The target was a ubiquitin-like domain-containing protein from Pooideae.

Target sequence: MLTIKVVGQEKVVHHTTRMTDKLKVFMDVWYHKVPNVTYGTGVFLYDGLRVRRNMTPVGLEMEDGDMLDFFEHMDGGAGPFIVGSM

Starting antibody Fv, numbered sequentially along each chain: VH: QVQLQQSGTELVMPGASVKMSCKASGYTFSRSFMHWVKQRPGQGLEWIGSINLYEGWTSHNEKFKGKATLTVDESSSTAYMQLSSLTSEDSAVYFCSRGGGKETAMKYWGQGTSVTVSS VL: DIVLTQSPAILSVSPGERVSFSCRASQNVVIRLHWYQQRTNESPRLIIKYINELESGIPSRFSGSGSGTDFTLSINSVESEDIADYYCQQGSPLTSTFGGGTKLELK

This is the structural model for those sequences.
């Protein structure tokens, strides 16, 4: 089990998961906790990697207390984040 | 220990291009970003852009799109920035920097590359 | 774009005094606010990360605080080695902004 800190635009959420659980579960939980963002329109980053739904903490070599960054489009996530769109 | 060694001072003519390097040694995290920062004489810090050292994708300050091109040679642990169409406004010190471990704050900094664009 | 406004531009203090540096963001930056010190002719040096986390090797007289859009770097007893420019920075690998800086001088 590990606890990760998800850092968004206006909120920080702690999420506890098994090392082998797919991160899609936490990503879906995150969207429920930030209802002002359209589901699926954000980008999660961990250690420079875009987090994909089928990735796992063990596959990303996560450690307890690690941070993930969540980004949305400047207009509150109207579309998928695109590198260079800013 | 992590060190970032930048290439030497450049004296260049207006309209030319310059390519500078940032070589990492003691490099311990391959999935981090290399950041590039501009500082004009007597002025503050300005973020230019960042490159993912493992996946190669980049993000730029809009002001520097078309001005700065960021690349990386993973086999030599070296990041590059090329500045094109140089003007006197490009005369500055350019730093490379990167985070420590899984953090995104800029913990490690190169010594800077001074670029002077002759008038 | 997020703008960081640092004030004042210059702080002049006597050794041993407490000093505070202000950084205001045009938008909420949550916890992605970092502070850097830059002495004359040196590269910047990270001192505070994520608002209030002291970087390893930085003296405990430095501290950070704030939330939302208003952030403060403090030195509780200024020493001569603290003479430098101080910058706040918000951002991530994908976007970043520095404040205009505050110069610390000793009287």
């Amino acid at each position: 089990m590990l606890t990760i800190k998800v850092v968004g635009q206006e909120k920080v959420v702690h999420h506890t998961t098994r090392m082998t659980d797919k991160l899609k579960v936490f990503m879906d939980v995150w969207y429920h906790k930030v209802p002002n963002v359209t589901y699926g329109t954000g980008v999660f980053l961990y250690d420079g990697l875009r987090v994909r739904r089928n990735m796992t903490p063990v596959g990303l070599e996560m450690e307890d207390g690690d941070m993930l960054d969540f980004f949305e489009h400047m207009d509150g996530g109207a579309g998928p984040f695109i590198v260079g769109s800013m | 220990q992590v060190q970032l060694q930048q290439s030497g001072t450049e004296l260049v003519m207006p309209g030319a291009s310059v390519k500078m390097s940032c070589k990492a040694s003691g490099y311990t995290f391959s999935r981090s970003f290399m950041h590039w920062v501009k500082q004009r004489p007597g002025q503050g810090l300005e973020w230019i852009g960042s490159i993912n050292l493992y996946e190669g994708w980049t993000s730029h300050n809009e002001k520097f799109k078309g001005k700065a091109t960021l690349t990386v040679d993973e086999s030599s642990s070296t990041a590059y920035m090329q500045l094109s169409s140089l003007t006197s406004e490009d005369s500055a010190v350019y730093f490379c920097s990167r985070g420590g471990g899984k953090e995104t704050a800029m913990k490690y900094w190169g010594q800077g590359t001074s670029v002077t664009v002759s008038s | 774009d997020i703008v960081l406004t640092q004030s004042p531009a210059i702080l002049s203090v006597s050794p041993g005094e407490r000093v505070s540096f202000s950084c205001r963001a045009s938008q909420n930056v949550v916890i992605r606010l970092h502070w850097y010190q830059q002495r004359t002719n040196e590269s910047p040096r990270l001192i505070i990360k994520y608002i209030n986390e002291l970087e390893s090797g930085i003296p405990s007289r430095f501290s950070g605080s704030g939330s939302g859009t208003d952030f403060t770097l403090s030195i509780n007893s200024v020493e001569s080695e603290d003479i430098a420019d101080y910058y706040c920075q918000q951002g991530s690998p994908l976007t970043s902004t520095f404040g205009g800086g505050t110069k610390l001088e000793l009287k």

All structures and changes in binding were computed, and none was checked by measurement.

The first mutant combined W to M at heavy position 57 with R to N at light position 32. The tryptophan had rested against target L45, while the arginine touched target V7, hydrogen-bonded to its backbone and formed a salt bridge with D69. Should the binder carry both replacements, its affinity was predicted to fall, and they were dropped. No reliable pose emerged. Losing the ring, the charge or both may have been responsible.

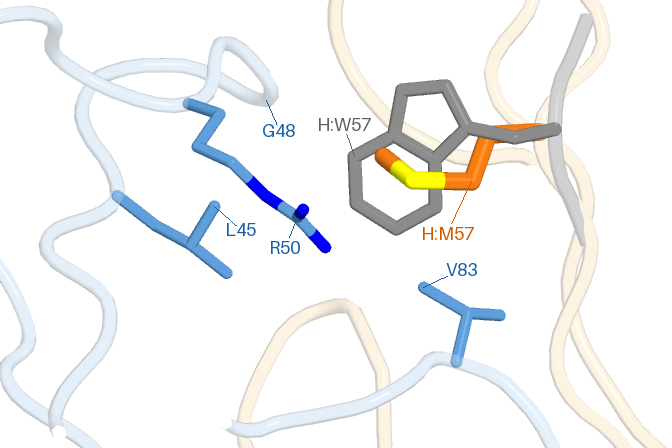
Heavy W to M at 57, overlaid on the earlier pose near target L45, G48 and R50, with the old side chain gray, the new orange and the target blue. In every panel, a dashed line is a polar contact in that particular model; only those that persist from model to model count as bonds in the text.

Next came T to S at heavy position 58, which had no steady target contact. With serine in place, the binder appeared in the model to match the working design, which was retained. The serine only grazed target D75, G77 and A78, so the lost methyl group probably mattered little.

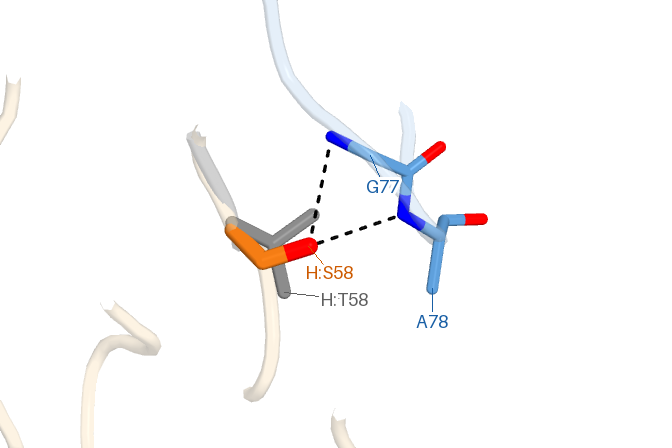
Heavy T to S at 58 near target G77 and A78, with the old binder overlaid on the new pose.

S to N at light position 92 changed a residue lying against target F71. The predicted outcome was tighter binding, and this became the working design. Asparagine kept the F71 contact, heavy E55 gained a salt bridge with target R52, and light L94 lost target F81. The benefit may have come from a small shift across the interface.

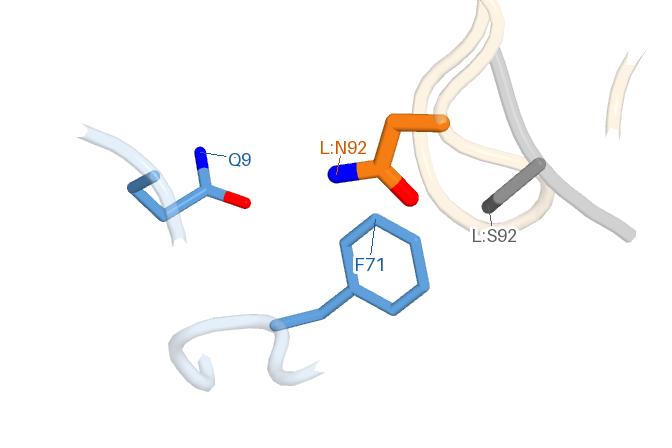
Light S to N at 92 beside target Q9 and F71.

Two light-chain replacements followed, V to Q at position 30 and Y to F at position 50. The valine had touched target V7, Q9, E10 and K11, and the tyrosine target M67. Should the binder take both, its affinity was expected to fall sharply, so neither was kept. The complex could not be modelled confidently, leaving it unclear whether the longer, polar glutamine or the missing hydroxyl was responsible.

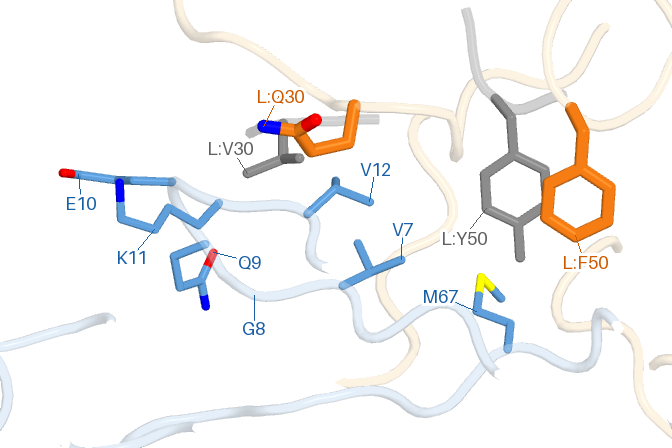
Light V to Q at 30 and Y to F at 50, with target V7 through V12 and M67.

The next mutant paired S to G at heavy position 32 with W to F at heavy position 57. The serine had brushed target G48, and the tryptophan lay against target L45. With these in place, predicted binding matched the working design, which stood. Glycine made a backbone-to-backbone hydrogen bond with target D47, phenylalanine only skimmed target R50 and M74, and heavy E55 formed a salt bridge with R50. These polar gains may have offset the lost L45 contact.

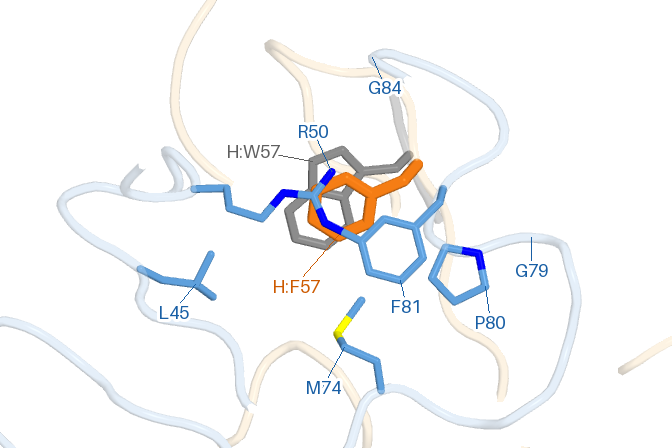
Heavy W to F at 57 near target L45, R50 and M74.

G to P at heavy position 101 altered a residue in faint contact with target D47. Binding came out likely tighter in the calculation, and proline was carried forward. Its own contact stayed faint, but neighboring heavy K102 gained a backbone hydrogen bond to D47, while heavy R31 lost target L49. Proline restricts the backbone and may have held the loop in a useful shape.

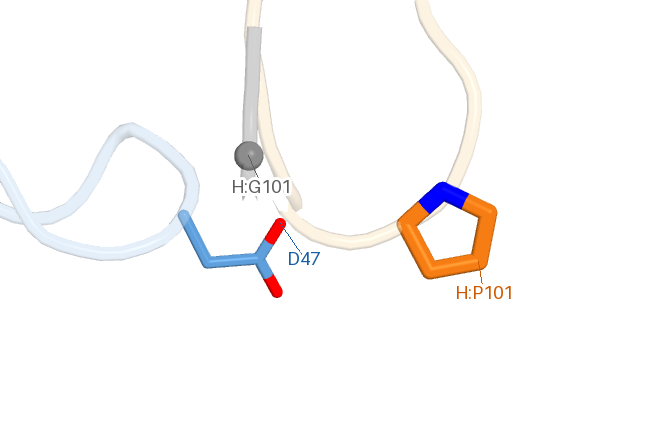
Heavy G to P at 101 beside target D47, with the old binder overlaid on the new pose.

N to H at heavy position 52 came with W to K at heavy position 57. The asparagine had hydrogen-bonded to the backbone of target G48, and the tryptophan touched target L45 and G79. Should the binder carry this pair, its computed affinity would fall, so both were discarded. Histidine kept the G48 bond, and both new residues reached target F81. However, the tryptophan's contacts disappeared, as did links from heavy S32, Y54 and E55 to target D47, L49 and R52, respectively. The new contacts apparently could not compensate.

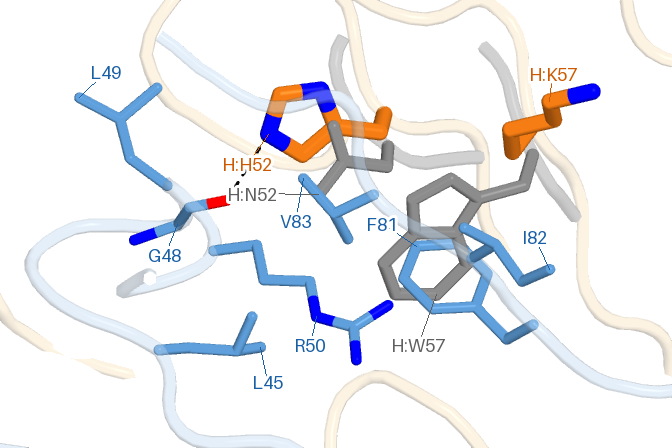
Heavy N to H at 52 and W to K at 57 near target L45, G48 and F81.

S to L at heavy position 32 was tried alone, at a point when the serine shared a backbone hydrogen bond with target D47. With leucine in place, the binder was predicted to underperform the working design, and serine stayed. Leucine pressed against D47 without that bond, and light I31 lost target M67. A bulky, nonpolar side chain probably suited this close approach to an aspartate poorly.

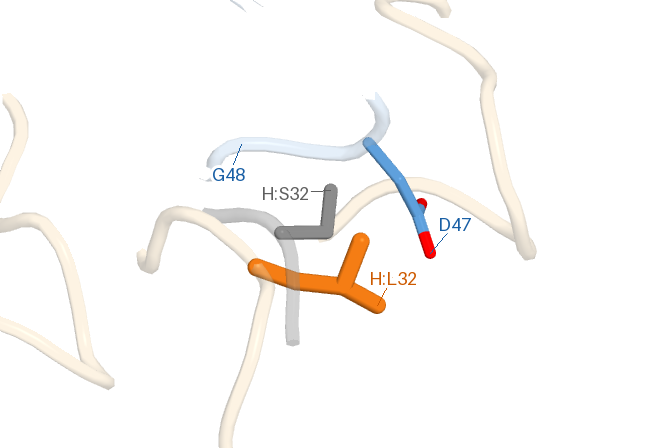
Heavy S to L at 32 beside target D47 and G48.

S to G at heavy position 32 then returned, alongside T to N at heavy position 104. The serine had its backbone bond to target D47, and the threonine grazed target D69. The prediction was tighter binding, and both entered the working design. Glycine preserved the backbone bond, while asparagine hydrogen-bonded to D69. Heavy K65 also bonded to the backbone of target G76, though heavy E55 lost target R52. The amide plausibly helped, but its effect was not isolated.

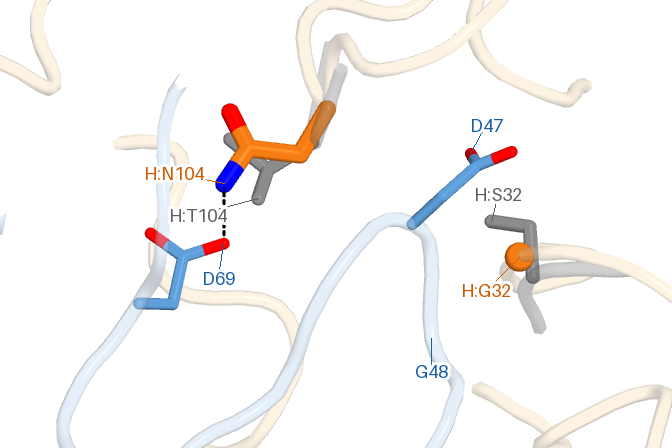
Heavy S to G at 32 and T to N at 104, with target D47, G48 and D69.

N to D at heavy position 52 replaced the amide bonded to the backbone of target G48. Should the binder carry aspartate there, its affinity was expected to drop, so asparagine remained. The G48 bond gave way to a marginal contact. Asparagine and histidine can donate a hydrogen bond to a backbone carbonyl, whereas charged aspartate cannot, which likely explained the loss.

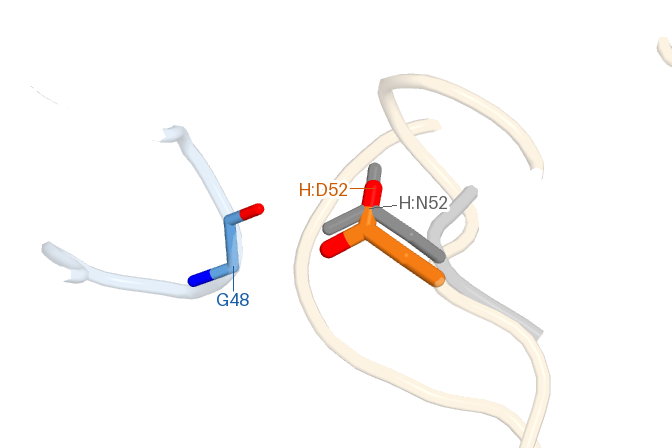
Heavy N to D at 52 beside target G48.

G to P at heavy position 99 involved a residue without steady target contact. With this proline in place, modelled binding matched the working design, and it was not adopted. Proline made no steady contact either, and stiffening the loop here seemingly added nothing.

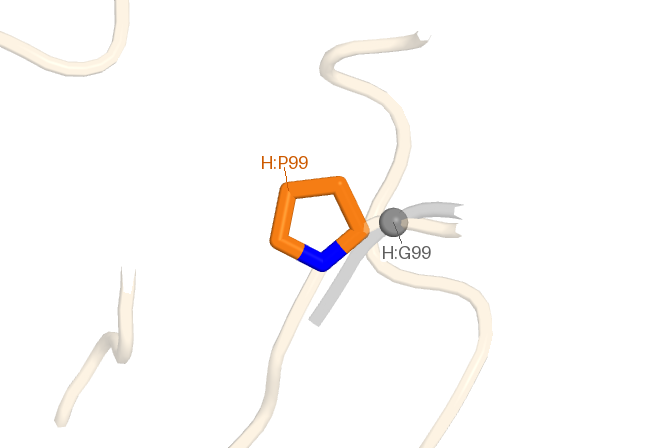
Heavy G to P at 99, with no target residue close enough to draw.

Another mutant joined R to K at heavy position 31 with N to D at heavy position 52. The arginine had touched target L49 and formed a salt bridge with D47, while the asparagine bonded to target G48. The computed result was looser binding, and both were set aside. Lysine merely brushed D47, and aspartate again lacked the G48 bond. Keeping the positive charge did not keep the salt bridge, but aspartate alone had already lowered predicted binding, so lysine's share was uncertain.

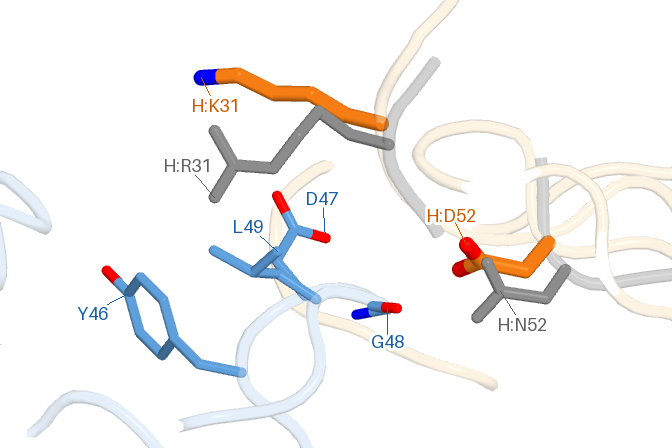
Heavy R to K at 31 and N to D at 52 near target D47, G48 and L49.

G to K at heavy position 100 was paired with P to G at light position 93. The glycine had grazed target D47, and the proline rested on target F71. Should the binder carry both, its affinity was predicted to rise, and they joined the working design. Neither new residue made a firm contact, but light N92 moved from F71 to target Q9, hydrogen-bonding to its backbone. Removing proline may have freed that loop, although the lysine could also have contributed.

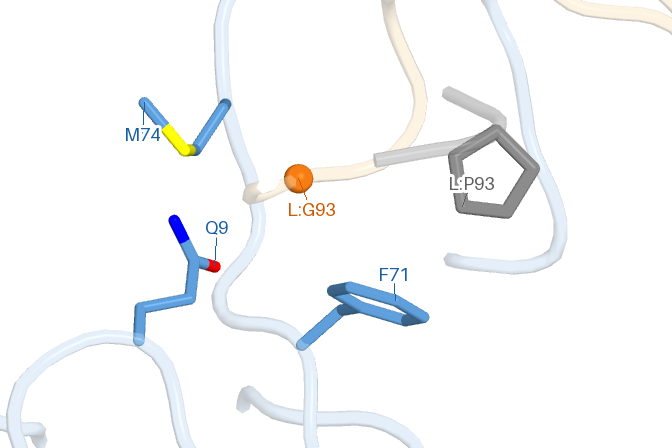
Light P to G at 93 near target Q9, F71 and M74, with the old binder overlaid on the new pose.

K to R at heavy position 102 accompanied I to V at light position 31. The lysine had touched target Y46, bonded to D47 and formed salt bridges with E63 and D66, while the isoleucine lay against target V7 and V12. With these in place, the binder was predicted to fall far below the working design, and neither was kept. Arginine lost the E63 bridge but kept the rest, and the shorter valine scarcely reached V7 and V12. Both sites seemed sensitive to shape, though their effects could not be separated.

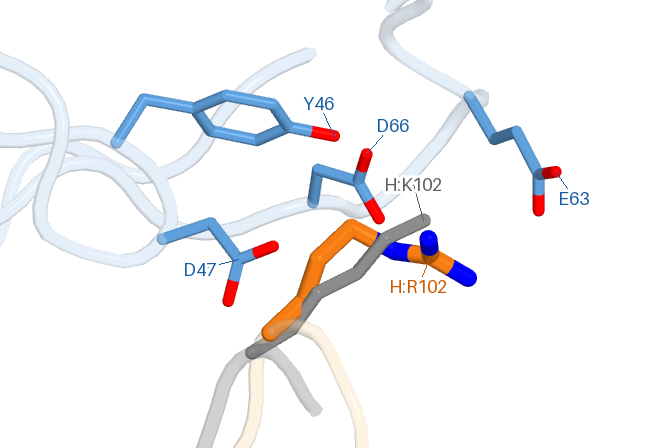
Heavy K to R at 102 among target Y46, D47, E63 and D66.

I to L at light position 31 came with R to Y at light position 32. The isoleucine had touched target V7 and V12. The arginine had bonded to the backbone of target V7 and G8, touched F71 and formed a salt bridge with D69. Predicted binding was much looser, and the working design stood. Leucine traded V12 for M67. Tyrosine hydrogen-bonded to V7 and D69 but lost G8, F71 and the salt bridge, and light N92 left target Q9. A neutral hydrogen bond was probably a poor substitute for the charge pair, though leucine may have shared the cost.

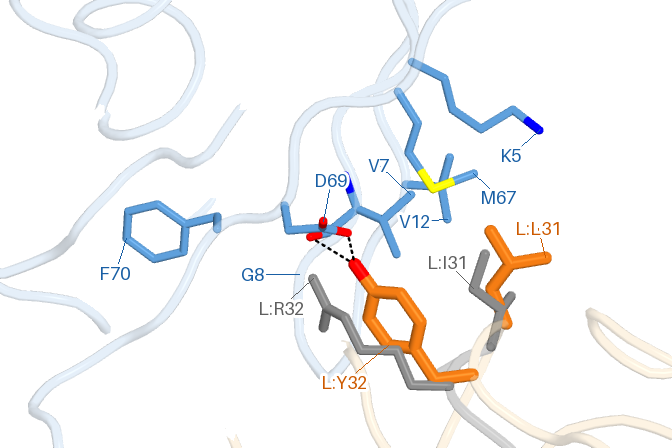
Light I to L at 31 and R to Y at 32 near target V7, G8, V12, M67 and D69.

The best design carried heavy G32, K100, P101 and N104 with light N92 and G93. It had a confidently modelled interface and was predicted to bind far better than the start.

Final sequence: VH: QVQLQQSGTELVMPGASVKMSCKASGYTFSRGFMHWVKQRPGQGLEWIGSINLYEGWTSHNEKFKGKATLTVDESSSTAYMQLSSLTSEDSAVYFCSRGKPKENAMKYWGQGTSVTVSS VL: DIVLTQSPAILSVSPGERVSFSCRASQNVVIRLHWYQQRTNESPRLIIKYINELESGIPSRFSGSGSGTDFTLSINSVESEDIADYYCQQGNGLTSTFGGGTKLELK

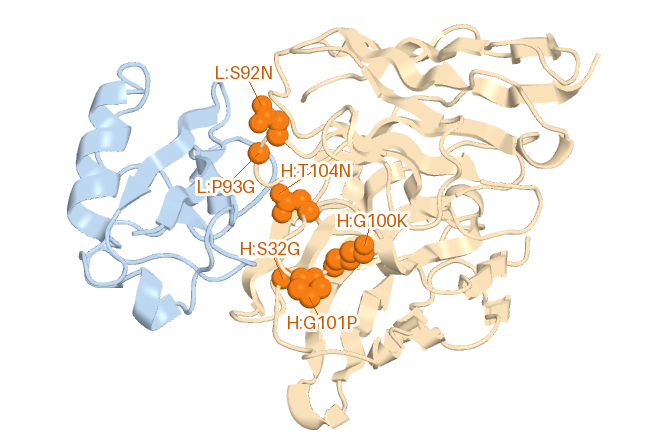
The final complex, with the target pale blue, the binder pale orange and side chains differing from the start as orange spheres.

The predictions favored positive side chains of the right shape against the target's acidic residues: arginine at heavy 31 for D47, lysine at heavy 102 for E63 and D66, and arginine at light 32 for D69. They also favored hydrogen bonds to the target's backbone, from asparagine at heavy 52 to G48 and at light 92 to Q9, with a small residue at heavy 32 beside D47. Nonpolar contact came from light V30 along target Q9 to K11, light I31 on V7 and V12, light Y50 on M67, light L94 on F71 and F81, and heavy F33 and W57 on L45.

Proline at heavy 101 was favored, as was glycine at light 93 together with lysine at heavy 100. Asparagine at heavy 104 arrived in a favored pair, but its D69 bond was not among the final contacts. The clearest things to avoid were leucine at heavy 32 and aspartate at heavy 52. Even conservative replacements at light 30 to 32, light 50 or heavy 102 looked risky, although these were only tested in pairs.